# Redesigning a minibinder against a ClbS/DfsB family four-helix bundle protein

The starting design was a 75-residue minibinder that laid its second and third helices across an acidic face of its target, a ClbS/DfsB family four-helix bundle protein. All structures and binding outcomes here were computed predictions, not measurements.

Target: MTLDEILQDIQALEEDLNSYERKYGVLSETFYESYLNGEEPAEEAWVLDWNDWAGTYEIWLERHKQYQELISTFKKQAPLSELIRRTAYRESISFSA

Starting design: SFEEIEERIERVVEESDDPEDKYRVREMVERRGRFQSSSEGNEIFERFLRRVLQRYPKYLERKRERERERKRRRR

Predicted complex (target, then binder):
Amino acid sequence: MTLDEILQDIQALEEDLNSYERKYGVLSETFYESYLNGEEPAEEAWVLDWNDWAGTYEIWLERHKQYQELISTFKKQAPLSELIRRTAYRESISFSA
Amino acid sequence: SFEEIEERIERVVEESDDPEDKYRVREMVERRGRFQSSSEGNEIFERFLRRVLQRYPKYLERKRERERERKRRRR
């Protein structure tokens, strides 16, 4: 994936995560720990939301990992200000072969 | 394959008489499937689908129990 594609995905996922966080009153990290422990929602009507919330957070974690790996790789070759300059001009940034 | 898991989810979804539940599950599956762009993305989506399949039948069972209780109260 390119950096731009990764960022578009992160931003879309964060919109969904923010909506769940507002509705349920905790940050996704706190919810996810409860979910992995096998804890069930107190309301039956929350079951589908909590499934989607967990899945959304897992995708977000994976995209964030890709982002960090791309940034780390770029930093070995150039300063981050150069990365920002290139992305501001919409240059494609991806992992090199 | 996650295609097989999606077919299994659809069969369970068709058990519900509530159109909003059906729409919600189908929308979730479609929306999370949009993020599959790598082999890692495929593993995450498959795990998501398995969790839906694991939890949704329990949700339907509890909903049916409440409907039976309401019918008893109306009598």

On binder helix 2, Arg24, Arg31 and Arg32 formed salt bridges to a target patch of Asp16, Asp49 and Asp52, while binder Phe35 lay among the target's Asp9, Ala12, Leu13 and Ile59. Helix 3 ran from target Glu62 past Glu58 and Asn51 to Glu44. Each design was compared with the reference, the best design up to that point.

## M28F and R47H

In this variant, predicted recognition of the target was far poorer. Met28 on helix 2 had rested against target Asp52, and Arg47 on helix 3 had paired with target Glu58. The mutant could not be placed reliably, so neither mutation could be singled out.

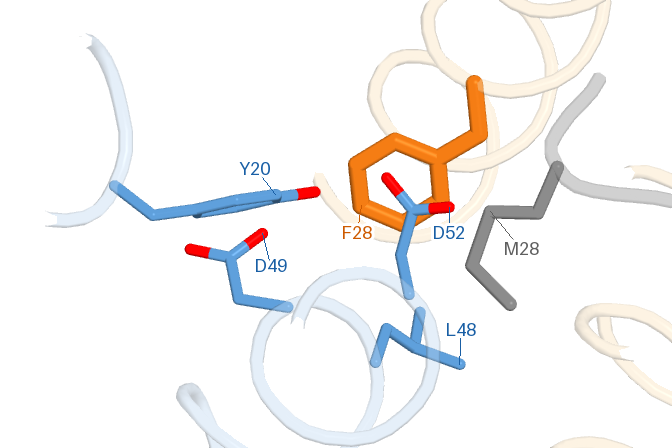
M28F is shown with the old side chain gray, the new one orange, and target Tyr20, Leu48, Asp49 and Asp52 blue. In every panel, a dashed line is a polar contact in that particular model; the text counts only contacts that most of the models share.

## F35N, Q36D and R51W

These mutations were predicted to be highly detrimental to binding. They removed the Phe35 ring, put an acid in the loop where Gln36 had grazed target Arg63, and took away Arg51's charge beside target Glu58. No dependable model of the complex emerged.

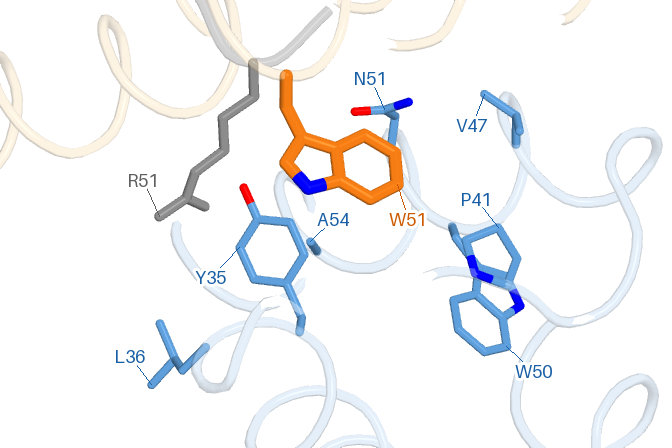
R51W is shown with target Tyr35, Val47 and Asn51.

## R24M, R47H and K58M

With these mutations, the binder was expected to grip the target worse. Arg24 had bonded to target Tyr20, Asp49 and Asp52, whereas Met24 only brushed target Leu48. His47 lost the salt bridge to target Glu58, and position 58 of the binder made no lasting contact either way. Lost charge pairing was a plausible cause.

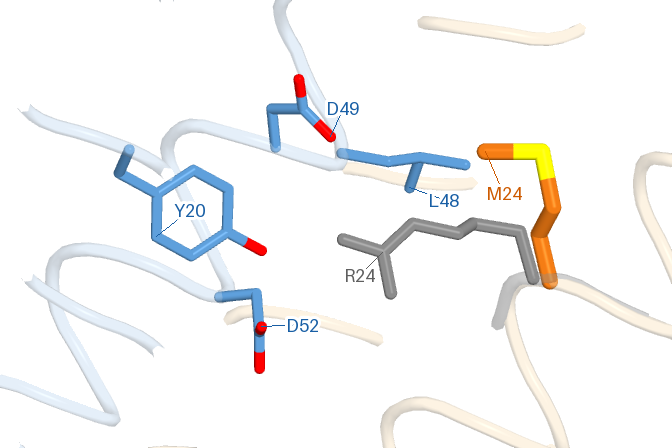
R24M is shown with target Tyr20, Leu48, Asp49 and Asp52.

## F35W and R62N

Modelled recognition was far poorer in this variant, which had no trustworthy placement. Tryptophan may have been too bulky for Phe35's site, although helix 3 also lost Arg62, which had lightly touched target Glu44.

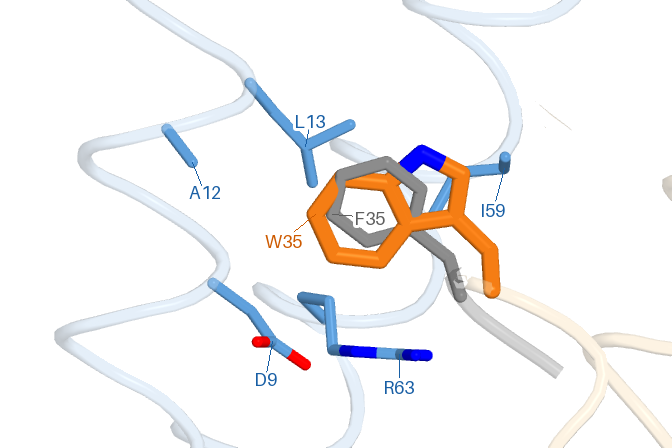
F35W is shown with target Leu13, Ile59 and Arg63.

## S37N, R62L and K63I

Relative to the reference, this set was predicted to harm binding severely. Ser37 in the loop had touched target Met1 and hydrogen-bonded to target Arg63, while binder Arg62 and Lys63 had met target Glu44. The new arrangement was too uncertain to explain the loss.

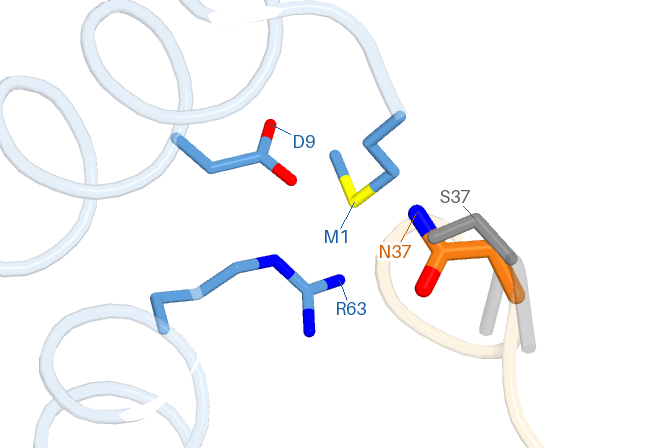
S37N is shown with target Met1, Asp9 and Arg63.

## R51W, R55M and R66S

With these helix 3 mutations, the computed grip weakened. Trp51 lay against target Val47 and Asn51 instead of Tyr35 and Glu58. Met55 let go of target Asn51, and Ser66 of target Glu44. Binder Arg32 also lost its salt bridges, suggesting that the disturbance reached helix 2.

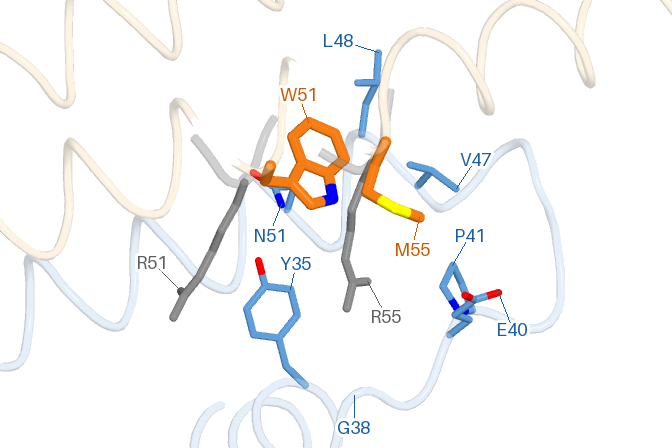
R51W and R55M are shown with target Tyr35, Val47 and Asn51.

## F35M, F48M and R51E

Predicted recognition fell sharply in this variant, and no reliable pose was found. Two binder rings were removed, including Phe48, which had skimmed target Asn51, Asp52 and Gly55. Glu51 might also have repelled target Glu58, the arginine's former partner.

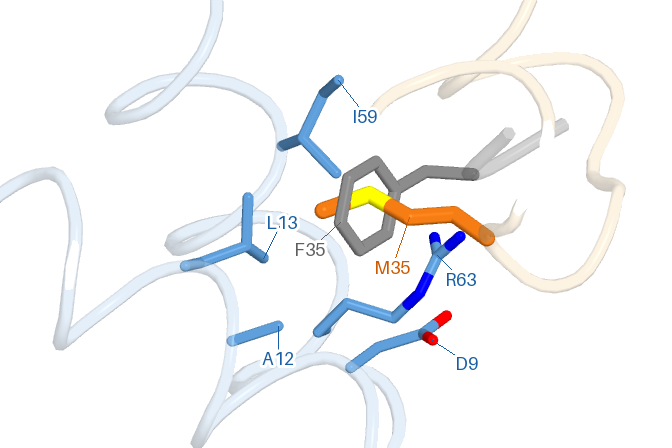
F35M is shown with target Asp9, Leu13 and Ile59.

## N42R and R55E

This helix 3 pair was expected to be very damaging to binding. Asn42 had made no persistent contact, and Arg55 had leaned on target Asn51. Without a credible complex, the contacts offered no explanation.

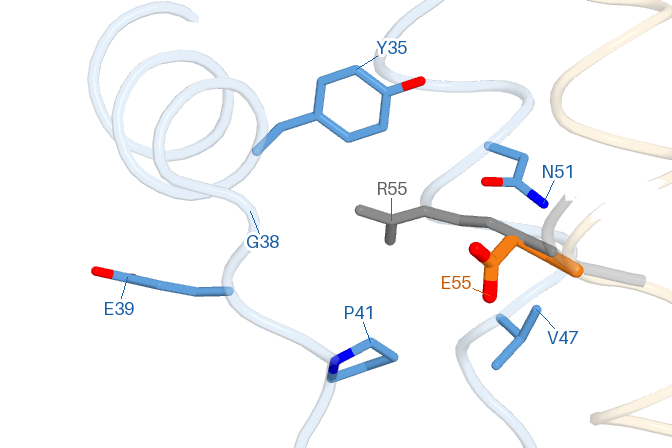
R55E is shown with target Tyr35, Val47 and Asn51.

## S38D and G41S

With these mutations, the binder was predicted to grip the target better. In the loop, Asp38 turned a glancing contact with target Gln66 into a hydrogen bond, despite the like charge of target Glu62 nearby. Ser41, early in helix 3, gained a hydrogen bond to target Arg63. Either bond may have helped, and both mutations entered the reference.

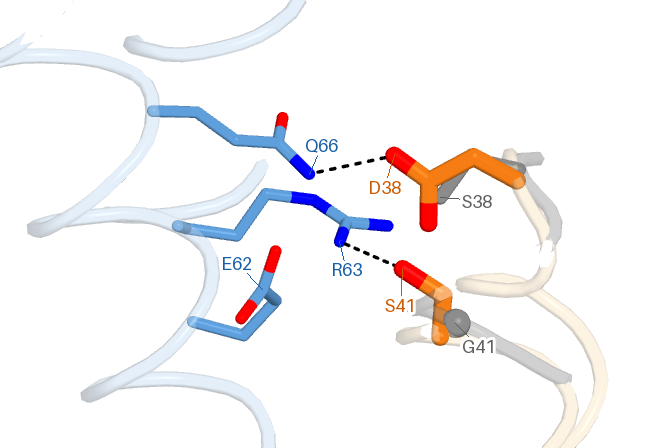
S38D and G41S are shown with target Glu62, Arg63 and Gln66.

## R55D and Y56F

In this variant, modelled recognition was better. Asp55 gave up the arginine's salt bridge to target Glu40 but hydrogen-bonded to target Asn51, against which binder Phe48 now settled. Phe56 kept the tyrosine's contact with target Leu48. A closer fit around target Asn51 may have contributed, and both mutations were carried forward.

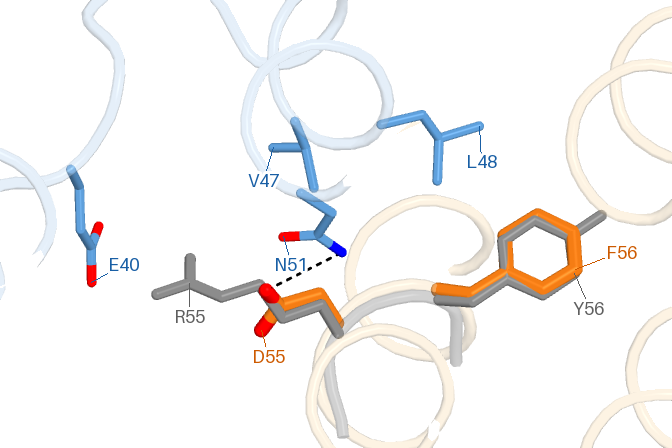
R55D and Y56F are shown with target Glu40, Leu48 and Asn51.

## S37V and E40R

This pair was predicted to be roughly neutral for binding. Val37 touched target Met1 as serine had. Arg40 replaced a like-charge approach to target Glu62 with a salt bridge but came near target Lys65, perhaps trading one repulsion for another. The reference stayed unchanged.

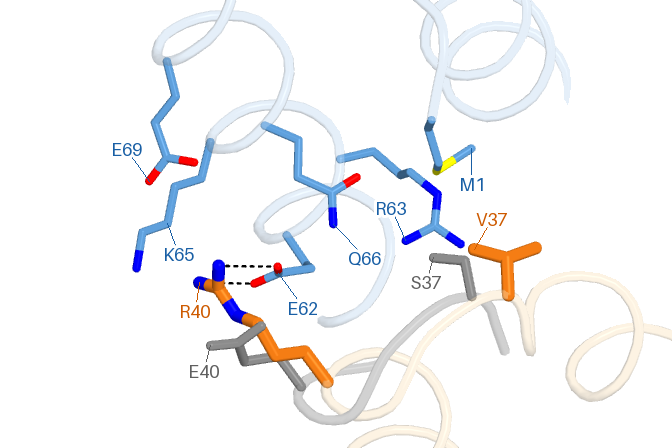
S37V and E40R are shown with target Met1, Glu62 and Lys65.

## V25M and F35L

With these helix 2 mutations, the expected grip was much weaker. Met25 still met target Leu48. Leu35 kept the ring's packing partners but lost the backbone hydrogen bond with target Arg63, and binder Arg32 parted from target Asp16. Leucine may have filled the site less well, though its effect was not isolated.

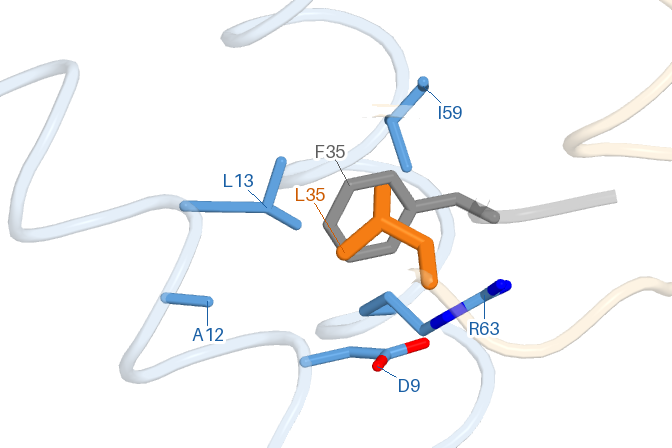
F35L is shown with target Asp9, Leu13, Ile59 and Arg63.

## F35K and F48Y

Computed recognition was far poorer in this variant. Lys35 held none of the phenylalanine's contacts, while Tyr48 hydrogen-bonded to target Asp52, which lost its salt bridge to binder Arg32. A charged side chain probably suited target Leu13 and Ile59 poorly, but the tyrosine could also have contributed.

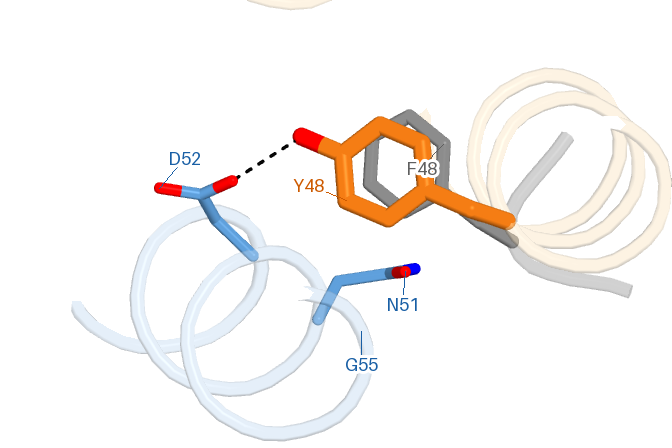
F48Y is shown with target Asn51, Asp52 and Gly55.

## R11A, R24Q and R47E

These mutations were predicted to be detrimental to binding. Position 11, on helix 1, stayed out of contact. Gln24 exchanged the salt bridge to target Asp49 for a hydrogen bond and lost target Tyr20. Glu47 no longer engaged target Glu58, making that charge reversal a plausible contributor.

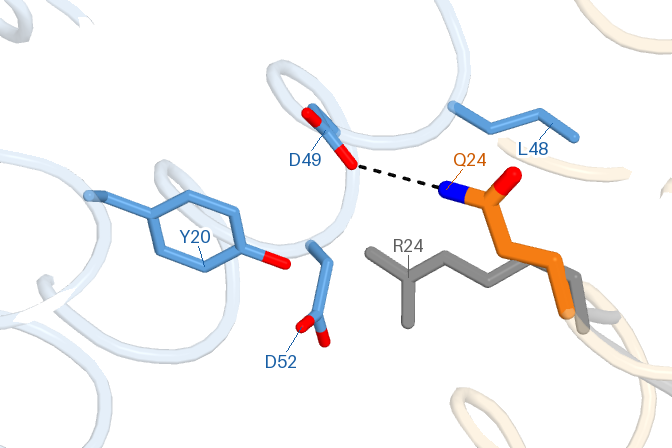
R24Q is shown with target Tyr20, Leu48 and Asp49.

## R51K and F56Y

With this pair, the modelled grip was far worse. Lys51 kept the positive charge but left target Tyr35 and Glu58 for Asn51, while the restored Tyr56 stayed against target Leu48. Arginine's reach and flat guanidinium group may have mattered, although the reversion could have shared the cost.

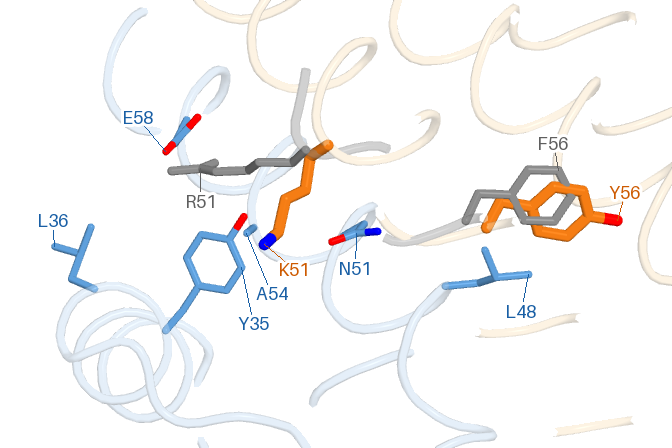
R51K and F56Y are shown with target Tyr35, Leu48, Asn51 and Glu58.

## D55N and R62P

In this variant, predicted recognition was much poorer. Asn55 preserved the hydrogen bond to target Asn51, but Pro62 lost the salt bridge that Arg62 made to target Glu44 in the reference. Proline lacks a backbone amide hydrogen and may also have distorted helix 3.

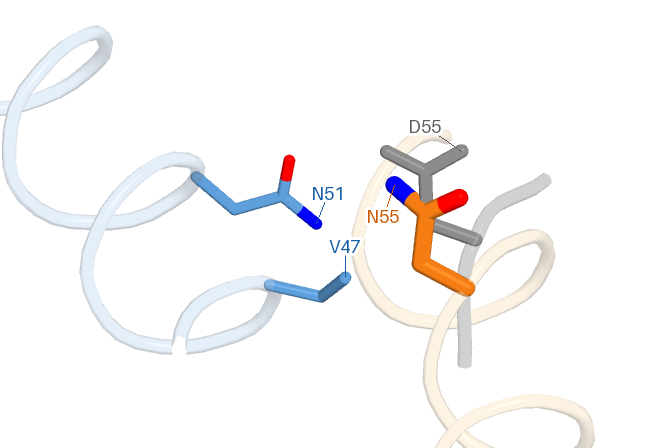
D55N is shown with target Val47 and Asn51.

## R24Q, R32L and Y59L

This set was predicted to benefit binding. Leu32 gave up salt bridges to target Asp16 and Asp52 and nestled against target Gly55, Thr56 and Ile59, while binder Arg31 took over the pairing with Asp52. Leu59 stayed on target Glu44 and added target Leu48. Gln24 again hydrogen-bonded to target Asp49, and binder Ser41 lost its bond to target Arg63.

Better nonpolar packing was a reasonable explanation, particularly since R24Q had also appeared in a poorer design. All three mutations joined the reference.

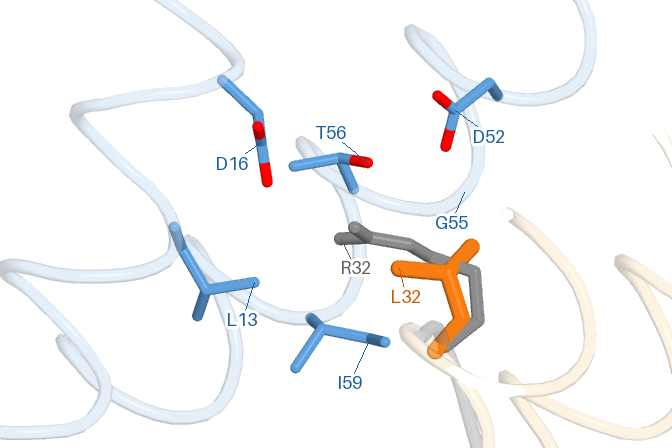
R32L is shown with target Asp16, Asp52, Gly55, Thr56 and Ile59.

## Q24Y and F48L

With these mutations, the binder was expected to grip far less well. Tyr24 added hydrogen bonds to target Tyr20 and the Asp49 backbone, and binder Leu48 stayed against target Asn51. However, binder Met28 left target Leu48 and binder Arg51 lost its salt bridge to target Glu58, which may have outweighed the local gains.

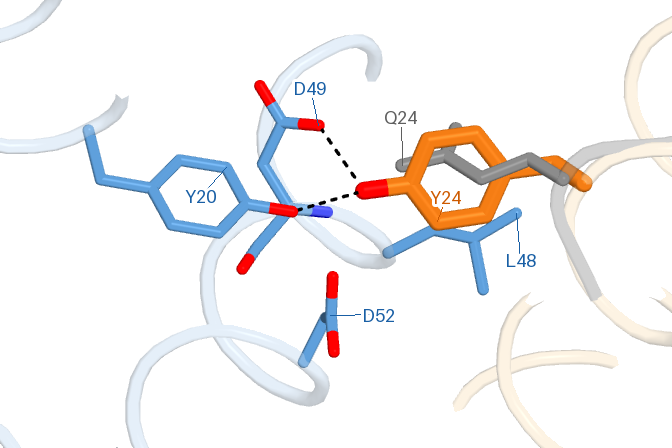
Q24Y is shown with target Tyr20, Leu48 and Asp49.

## E40R and I44L

In this variant, computed recognition was about the same. Arg40 paired with target Glu62 where Glu40 had paired with target Lys65, and Leu44 met target Glu58, Ile59 and Glu62 as isoleucine had. The exchanges seemed to balance, and neither was kept.

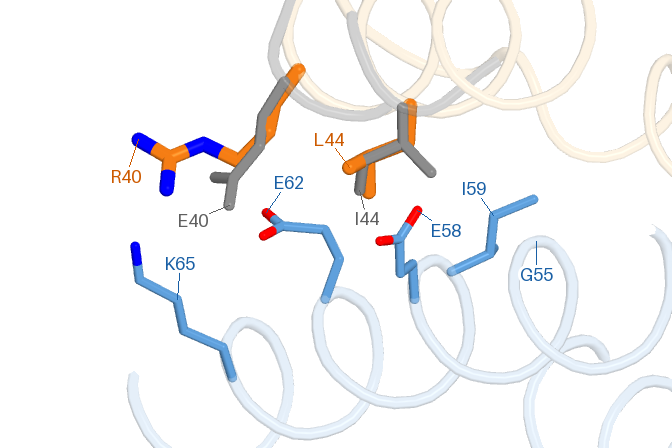
E40R and I44L are shown with target Glu58, Ile59, Glu62 and Lys65.

## The design carrying R24Q, R32L, S38D, G41S, R55D, Y56F and Y59L

This was the best design overall. Its interface was modelled with confidence, and its predicted binding was far better than at the start.

Final design: SFEEIEERIERVVEESDDPEDKYQVREMVERLGRFQSDSESNEIFERFLRRVLQDFPKLLERKRERERERKRRRR

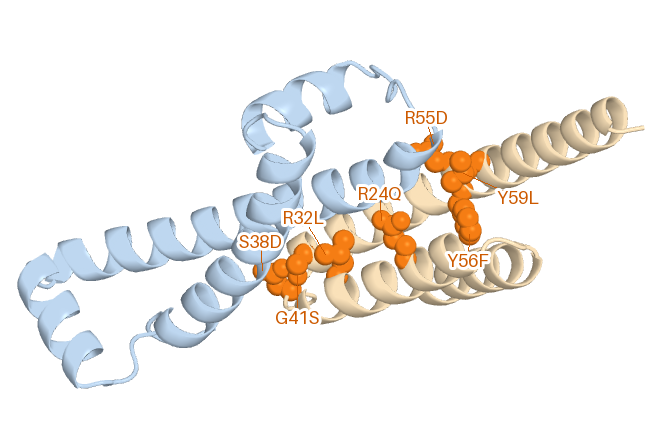
The final complex is shown with the target pale blue, the binder pale orange and the mutated side chains as orange spheres.

On helix 2, the predictions favored Phe35 against target Leu13 and Ile59, a nonpolar Leu32 over target Gly55 and Thr56, and Arg31 to pair with target Asp16 and Asp52. On helix 3, they favored Arg47 and Arg51 beside target Glu58, and Arg62 and Arg66 beside target Glu44. Hydrophobic binder residues at 25, 28, 56 and 59 surrounded target Leu48, while the short polar Asp38 and Asp55 supplied hydrogen bonds to target Gln66 and Asn51, respectively. Binder position 40 tolerated either charge, and position 44 either isoleucine or leucine.

The predictions disfavored every design that replaced binder Phe35, Arg47, Phe48, Arg51 or Arg62, including one with proline in helix 3, and extra hydrogen bonds did not rescue designs that lost key contacts elsewhere. Because mutations always came in groups, these preferences remained inferences, best supported at Phe35 and Arg51.